# Designing a minibinder for human ankyrin repeat domain-containing protein 49

Target: MEKEKGNDDGIPDQENSLDFSEHFNQLELLETHGHLIPTGTQSLWVGNSDEDEEQDDKNEEWYRLQEKKMEKDPSRLLLWAAEKNRLTTVRRLLSEKATHVNTRDEDEYTPLHRAAYSGHLDIVQELIAQGADVHAVTVDGWTPLHSACKWNNTRVASFLLQHDADINAQTKGLLTPLHLAAGNRDSKDTLELLLMNRYVKPGLKNNLEETAFDIARRTSIYHYLFEIVEGCTNSSPQS

Starting binder: MSKEELRKLLFSIRMSYFRKMARVAKLISEGKGGEEAEKELKELKEEHKKVEDKVVEKIEELEQ

Predicted complex (target, then binder):
């Protein structure tokens, strides 16, 4: 819990810069200072959920050797490079048209899936810019958004949602991105991202007839986040 | 103001309000804050809806 930067014990005293008692000032601020807001090619999520995805301790020379070994199989190389955050290699392979941006491994993961579960936002941005299919599904029906949410890669998840990812997509097991986030005990930021979205359907049930809240109650200390959204915590009452 | 700028503002507003509500909801779930925390959460939800609806209205005006 030491990575929380806010002193959040002060409901009675808030010196926050976002005093929304004068909420119309935000529209005026945007009209006069909109140029300071990042453009649509950047993730809108502000938070630390993606930081410090540890690479293994291999050095640049090891990565270059792997790339050389795979050079004659550019589809395999693109998938590997997306997973290992090798942006220069991803750009080169796509600019040379050495392989298709939506190439698939044996389980039908695309480079976008691999970058999403590995949390590599720069790779995700490049792949989407090159026409990666945000809706691609694996053999188990996982979209890239499912992969990002499973692993609490919140900045990736936010960017995918900005580019038309279906927040309510269901895998073959009827798992939504919210179910997967609820099952990850570290997933505060991803739960916040999904639950703040106006279009999330938190009442959808998986194959075990469980909502994401049912999962969060037994798995996550962040189950209280579901209390913010109406209808999240209620089962349909028996008449 | 452009539609894209309004969407960015909407996202920022949602994030800010949700984080405030999450802080209060945490206190309520821990049995802390009492009636004042429950009142604050209700007020935050109402204020968030009003502000969000105004930004959405502006976006819809630009879409005609």
């Amino acid at each position: 819990m030491e990575k929380e930067k806010g002193n959040d014990d002060g409901i009675p005293d808030q010196e926050n810069s976002l005093d929304f008692s004068e909420h119309f000032n935000q529209l005026e601020l945007l009209e006069t200072h909109g140029h300071l807001i990042p453009t649509g090619t950047q993730s809108l999520w502000v938070g630390n959920s993606d930081e410090d995805e540890e690479q293994d301790d291999k050095n640049e020379e090891w990565y270059r050797l792997q790339e050389k070994k795979m050079e004659k199989d550019p589809s395999r190389l693109l998938l590997w490079a997306a997973e290992k955050n090798r942006l220069t290699t991803v750009r080169r392979l796509l600019s040379e048209k050495a392989t298709h941006v939506n190439t698939r491994d044996e389980d039908e993961y695309t480079p976008l899936h691999r970058a999403a579960y590995s949390g590599h936002l720069d790779i995700v941005q490049e792949l989407i810019a090159q026409g990666a299919d945000v809706h691609a599904v694996t053999v188990d029906g996982w979209t890239p958004l499912h992969s990002a949410c499973k692993w609490n890669n919140t900045r990736v998840a936010s960017f995918l949602l900005q580019h038309d990812a279906d927040i309510n997509a269901q895998t073959k097991g009827l798992l939504t991105p919210l179910h997967l986030a609820a099952g990850n005990r570290d997933s505060k930021d991803t739960l916040e991202l999904l639950l703040m979205n106006r279009y999330v359907k938190p009442g959808l049930k998986n194959n075990l007839e469980e909502t994401a809240f049912d999962i969060a109650r037994r798995t996550s200390i962040y189950h209280y986040l579901f209390e913010i959204v109406e209808g999240c915590t209620n089962s349909s009452p028996q008449s | 103001m452009s539609k894209e700028e309004l969407r960015k503002l909407l996202f920022s507003i949602r994030m800010s309000y949700f984080r405030k509500m999450a802080r209060v909801a945490k206190l309520i779930s821990e049995g802390k804050g009492g009636e004042e925390a429950e009142k604050e959460l209700k007020e935050l939800k109402e204020e968030h809806k009003k502000v969000e609806d105004k930004v959405v209205e502006k976006i819809e005006e630009l879409e005609q």

All structures and outcomes here are computed predictions, unverified by measurement.

## 1. E47->Y/K58->Y

True or false: E47->Y/K58->Y barely changes predicted binding relative to the template (the best binder so far, initially the starting one).

Result: False; it probably deteriorates. On the binder's second helix, Y47 meets target F20, F24 and L27, while Y58 lies along target L27 to T32. The binder shifts, however, and its K8 loses target I37 and P38, possibly outweighing those gains.

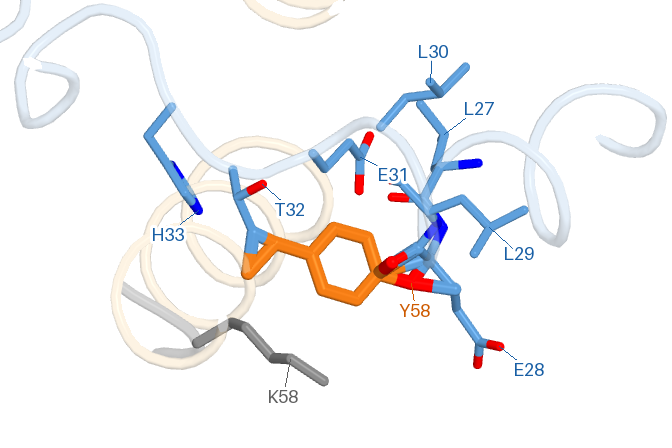
K58->Y near target L27 to H33, with the old side chain gray, the new orange and target residues blue. The close-ups each come from a single predicted structure, whose polar contacts are dashed; only those that persist from model to model count as bonds in the text.

## 2. K8->I/M15->R/K39->R

Is predicted binding gained or reduced with K8->I/M15->R/K39->R?

Result: Neither; it is about unchanged, so the template stays. On the first helix, binder I8 trades target P38 for L44. Binder R15 keeps methionine's contacts and adds a hydrogen bond to the target's V46 backbone. Binder position 39 remains without a steady partner.

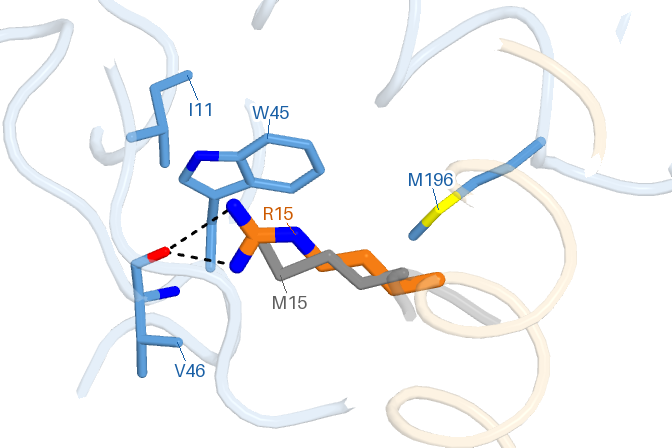
M15->R beside target W45, V46 and M196.

## 3. K8->E/M15->R

Up, down, or flat: where does K8->E/M15->R send modelled binding?

Result: Down. Binder R15 again bonds to target V46, while binder E8 leaves target I37 and P38 for T39, G40 and L44. Given the previous variant, glutamate may suit this largely nonpolar loop poorly.

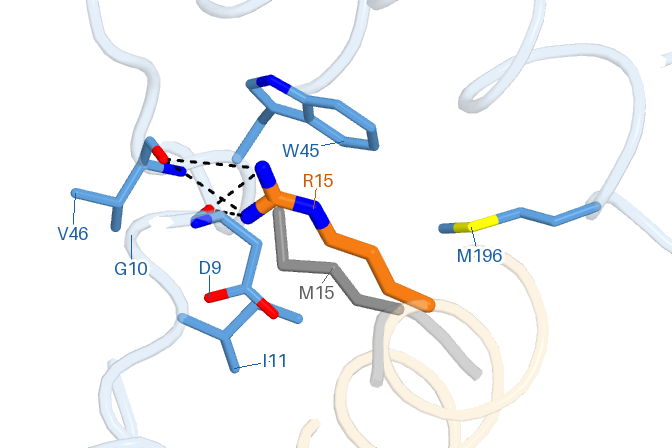
M15->R with target D9, W45, V46 and M196.

## 4. F18->R/K45->T/E47->R

Does the F18->R/K45->T/E47->R variant gain or lose predicted affinity, and why?

Result: It loses heavily. In the template, binder F18 rests against target E192, L195, M196 and I228, a mostly greasy patch where burying a charge could be costly. The variant cannot be placed reliably, so contacts cannot confirm this.

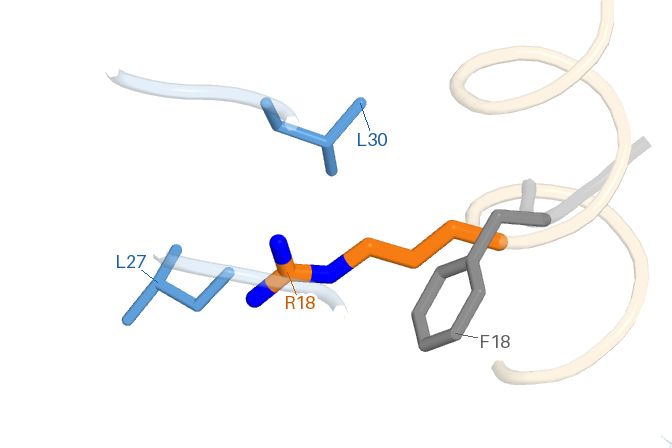
F18->R near target L27 and L30, with the old binder overlaid on the new pose.

## 5. M15->R/Y17->F/K20->Q/E52->L

True or false: M15->R/Y17->F/K20->Q/E52->L has little effect on computed binding.

Result: False; it deteriorates. Binder L52 still touches target R198 but cannot form glutamate's salt bridge, a plausible cost. Binder position 15 also loses target M196, and position 17 moves from target F20 to H23, so the cause is uncertain.

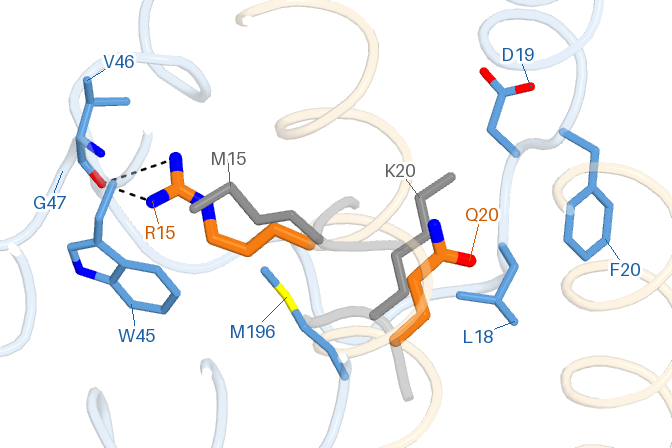
M15->R/K20->Q with target L18, W45 and V46.

## 6. K8->F/K26->Y

Does K8->F/K26->Y raise or reduce expected binding?

Result: Neither; it holds about level, and the template stays. Binder F8 adds target L18 and L30 but loses a hydrogen bond to the P38 backbone, perhaps an even trade. Binder Y26 leans on target Y224, as lysine does.

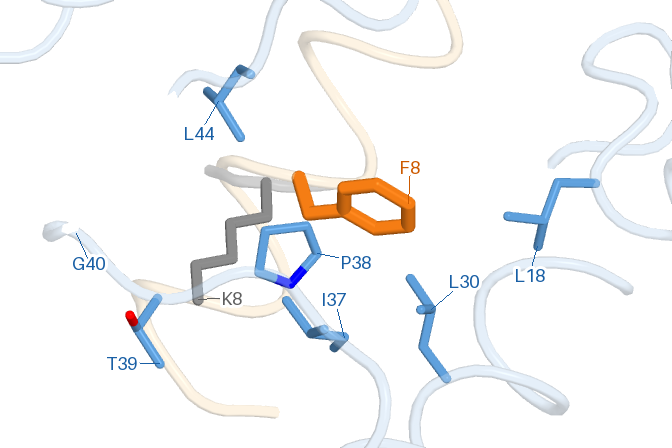
K8->F among target L18, L30, I37 and P38.

## 7. S16->I/F18->L/K20->M

Up, down, or flat: how does S16->I/F18->L/K20->M affect predicted binding?

Result: Down. Binder I16 and M20 find nonpolar partners, but the smaller binder L18 loses target L195, and binder M15 leaves target W45 and M196. Phenylalanine may fill this patch better, though no variant isolates it.

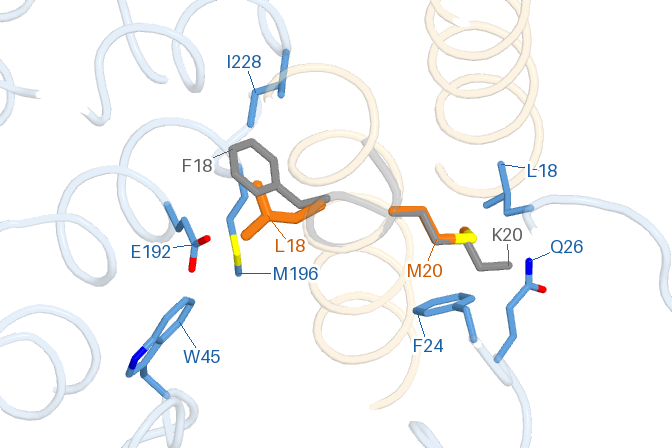
F18->L/K20->M near target F24, W45 and M196, with the old binder overlaid on the new pose.

## 8. A25->W/L27->K/S29->I/V51->H

Does A25->W/L27->K/S29->I/V51->H gain or lose modelled affinity, and why?

Result: It probably loses some. Binder W25 reaches target E227, binder I29 meets target Y224, and binder H51 finds target F20 and F24. The added bulk may displace the binder, whose E52 loses its salt bridge to target R198.

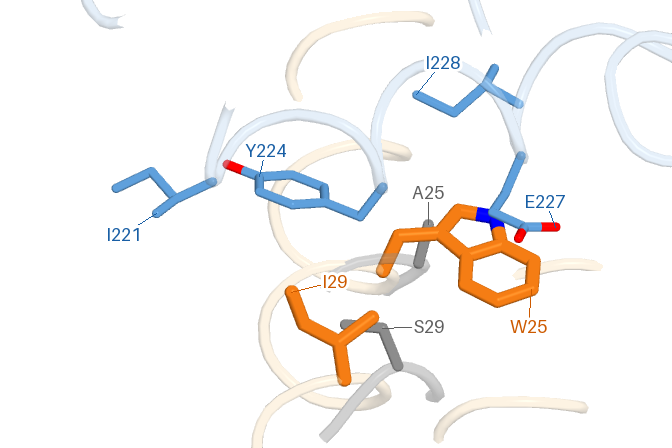
A25->W/S29->I beside target Y224, E227 and I228.

## 9. R14->Q/M15->R/S29->N

True or false: R14->Q/M15->R/S29->N leaves predicted binding close to the template's.

Result: False; it improves greatly, and this variant becomes the template. Neutral Q14 removes a binder positive charge beside target R198, plausibly relieving repulsion. Binder R15 retains target M196, binder N29 settles against target Y224, and binder V56 now reaches target R198. Earlier variants with M15->R bring no gain, pointing tentatively to the other edits.

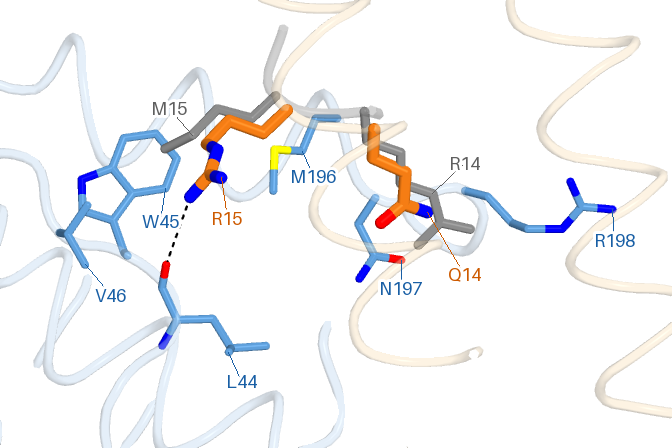
R14->Q/M15->R with target W45, M196 and R198.

## 10. F11->W/I13->Q/K54->N

Is computed binding gained or reduced with F11->W/I13->Q/K54->N?

Result: Sharply reduced. Binder F11 nestles among target L44, W45, L193 and M196; tryptophan loses L193 and may be too large. Binder Q13 gains hydrogen bonds to target H23 and Q26, but binder K8 and A25 lose contacts as the pose moves.

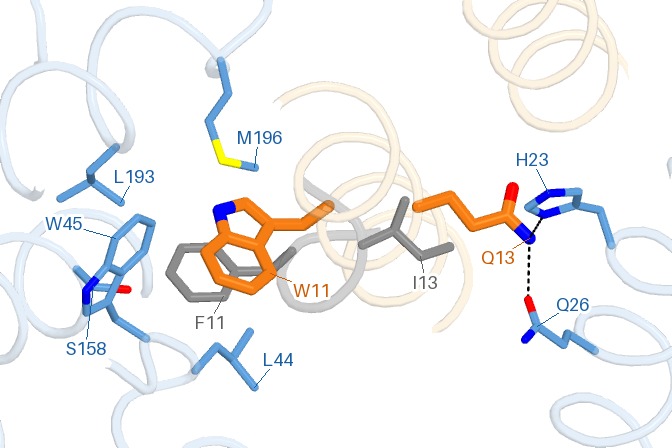
F11->W/I13->Q with target H23, Q26, W45 and L193.

## 11. K8->I/S12->F

Up, down, or flat: what does K8->I/S12->F do to predicted binding?

Result: Up slightly, and both edits join the template. Binder I8 moves from target I37 and P38 to T39 and L44. Binder F12 covers target I37, which serine only grazes. Better nonpolar coverage of this loop may explain the gain.

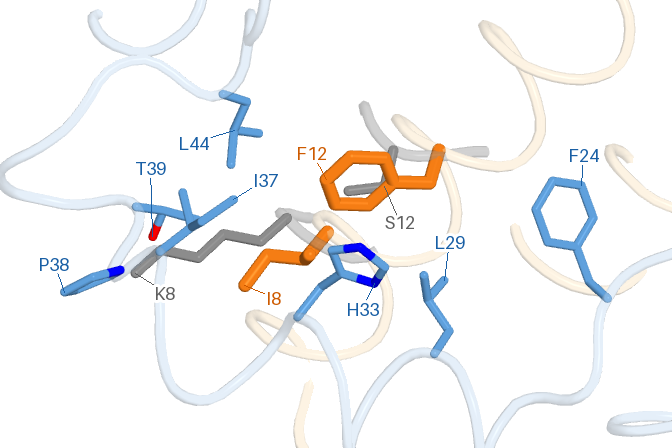
K8->I/S12->F beside target I37, T39 and L44.

## 12. Q14->R/R15->I/K26->W/K45->Y

Does Q14->R/R15->I/K26->W/K45->Y gain or lose expected affinity, and why?

Result: It loses affinity. Binder R14 again puts positive charge near target R198, consistent with repulsion. Other losses may contribute: binder I15 lacks arginine's hydrogen bond to target V46, and binder Y45 leaves target E227 and I228 for C232 and T233.

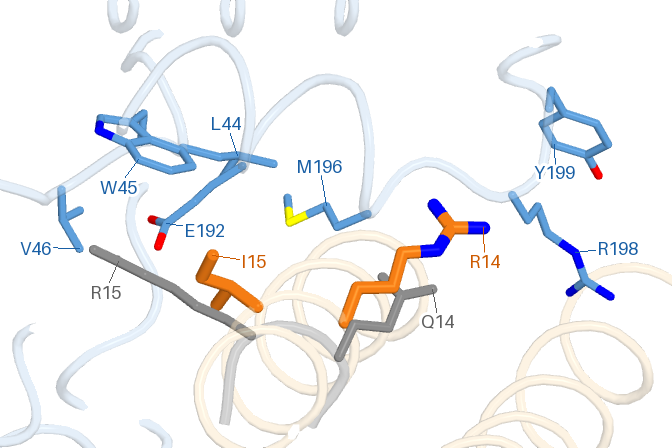
Q14->R/R15->I with target V46, M196 and R198.

## 13. R7->K/A25->V/E38->K/H48->F

True or false: R7->K/A25->V/E38->K/H48->F hardly alters modelled binding.

Result: False; it improves, and all four edits enter the template. Among them, only V25 steadily touches the target, meeting its Y224 and E227 instead of I228. Binder N29 trades target Y224 for a hydrogen bond to E227. Valine is the likeliest contributor, though the others could act indirectly.

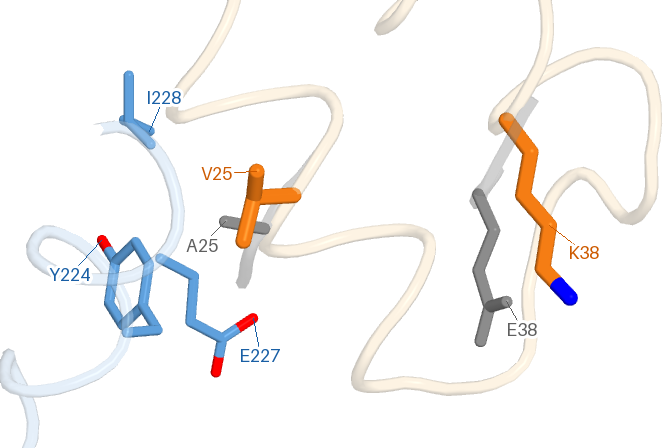
A25->V/E38->K, shown with target Y224, E227 and I228.

## 14. F11->L/F12->E/V25->A/K54->R

Is predicted binding gained or reduced with F11->L/F12->E/V25->A/K54->R?

Result: Greatly reduced. Binder L11 keeps phenylalanine's partners with a smaller side chain, binder E12 leaves target L44, and binder positions 25 and 29 lose target E227. These changes apparently outweigh a new salt bridge from binder R54 to target E28.

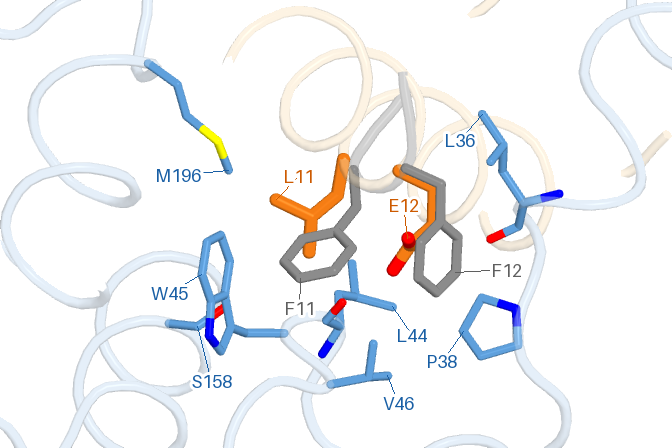
F11->L/F12->E near target P38, L44 and W45, with the old binder overlaid on the new pose.

## What the target wants

The best design is variant 13, predicted to bind far better than the start. It carries R7->K/K8->I/S12->F/R14->Q/M15->R/A25->V/S29->N/E38->K/H48->F.

Final binder: MSKEELKILLFFIQRSYFRKMARVVKLINEGKGGEEAKKELKELKEEFKKVEDKVVEKIEELEQ

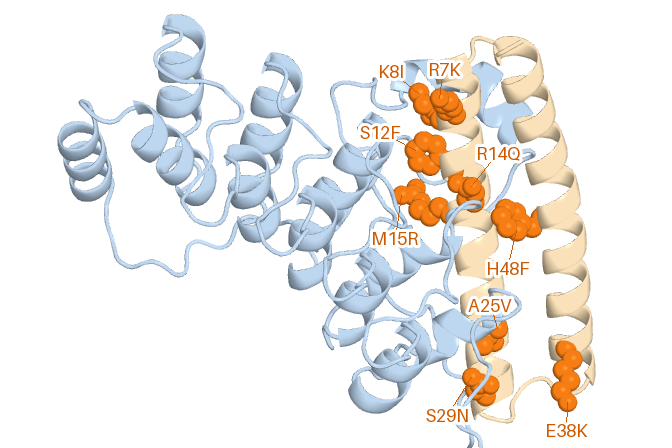
The final complex, with the target pale blue, the binder pale orange and changed side chains as orange spheres.

The predictions favor a nonpolar face on the binder's first helix: F11 against target L44, W45 and M196, and F18 against target L195, M196, L225 and I228. Flanking these, binder I8 and F12 together cover target I37 and L44, and compact binder V25 meets target Y224.

At the edges, they favor neutral binder Q14, acidic binder E52 and D53 pairing with target R198, and a hydrogen-bond donor, binder N29, for target E227.

Since the edits come in groups, the cautions are inferences: avoid replacing binder F11 or F18, putting positive charge at 14 or glutamate at 8 or 12, and chasing peripheral contacts at the expense of central ones.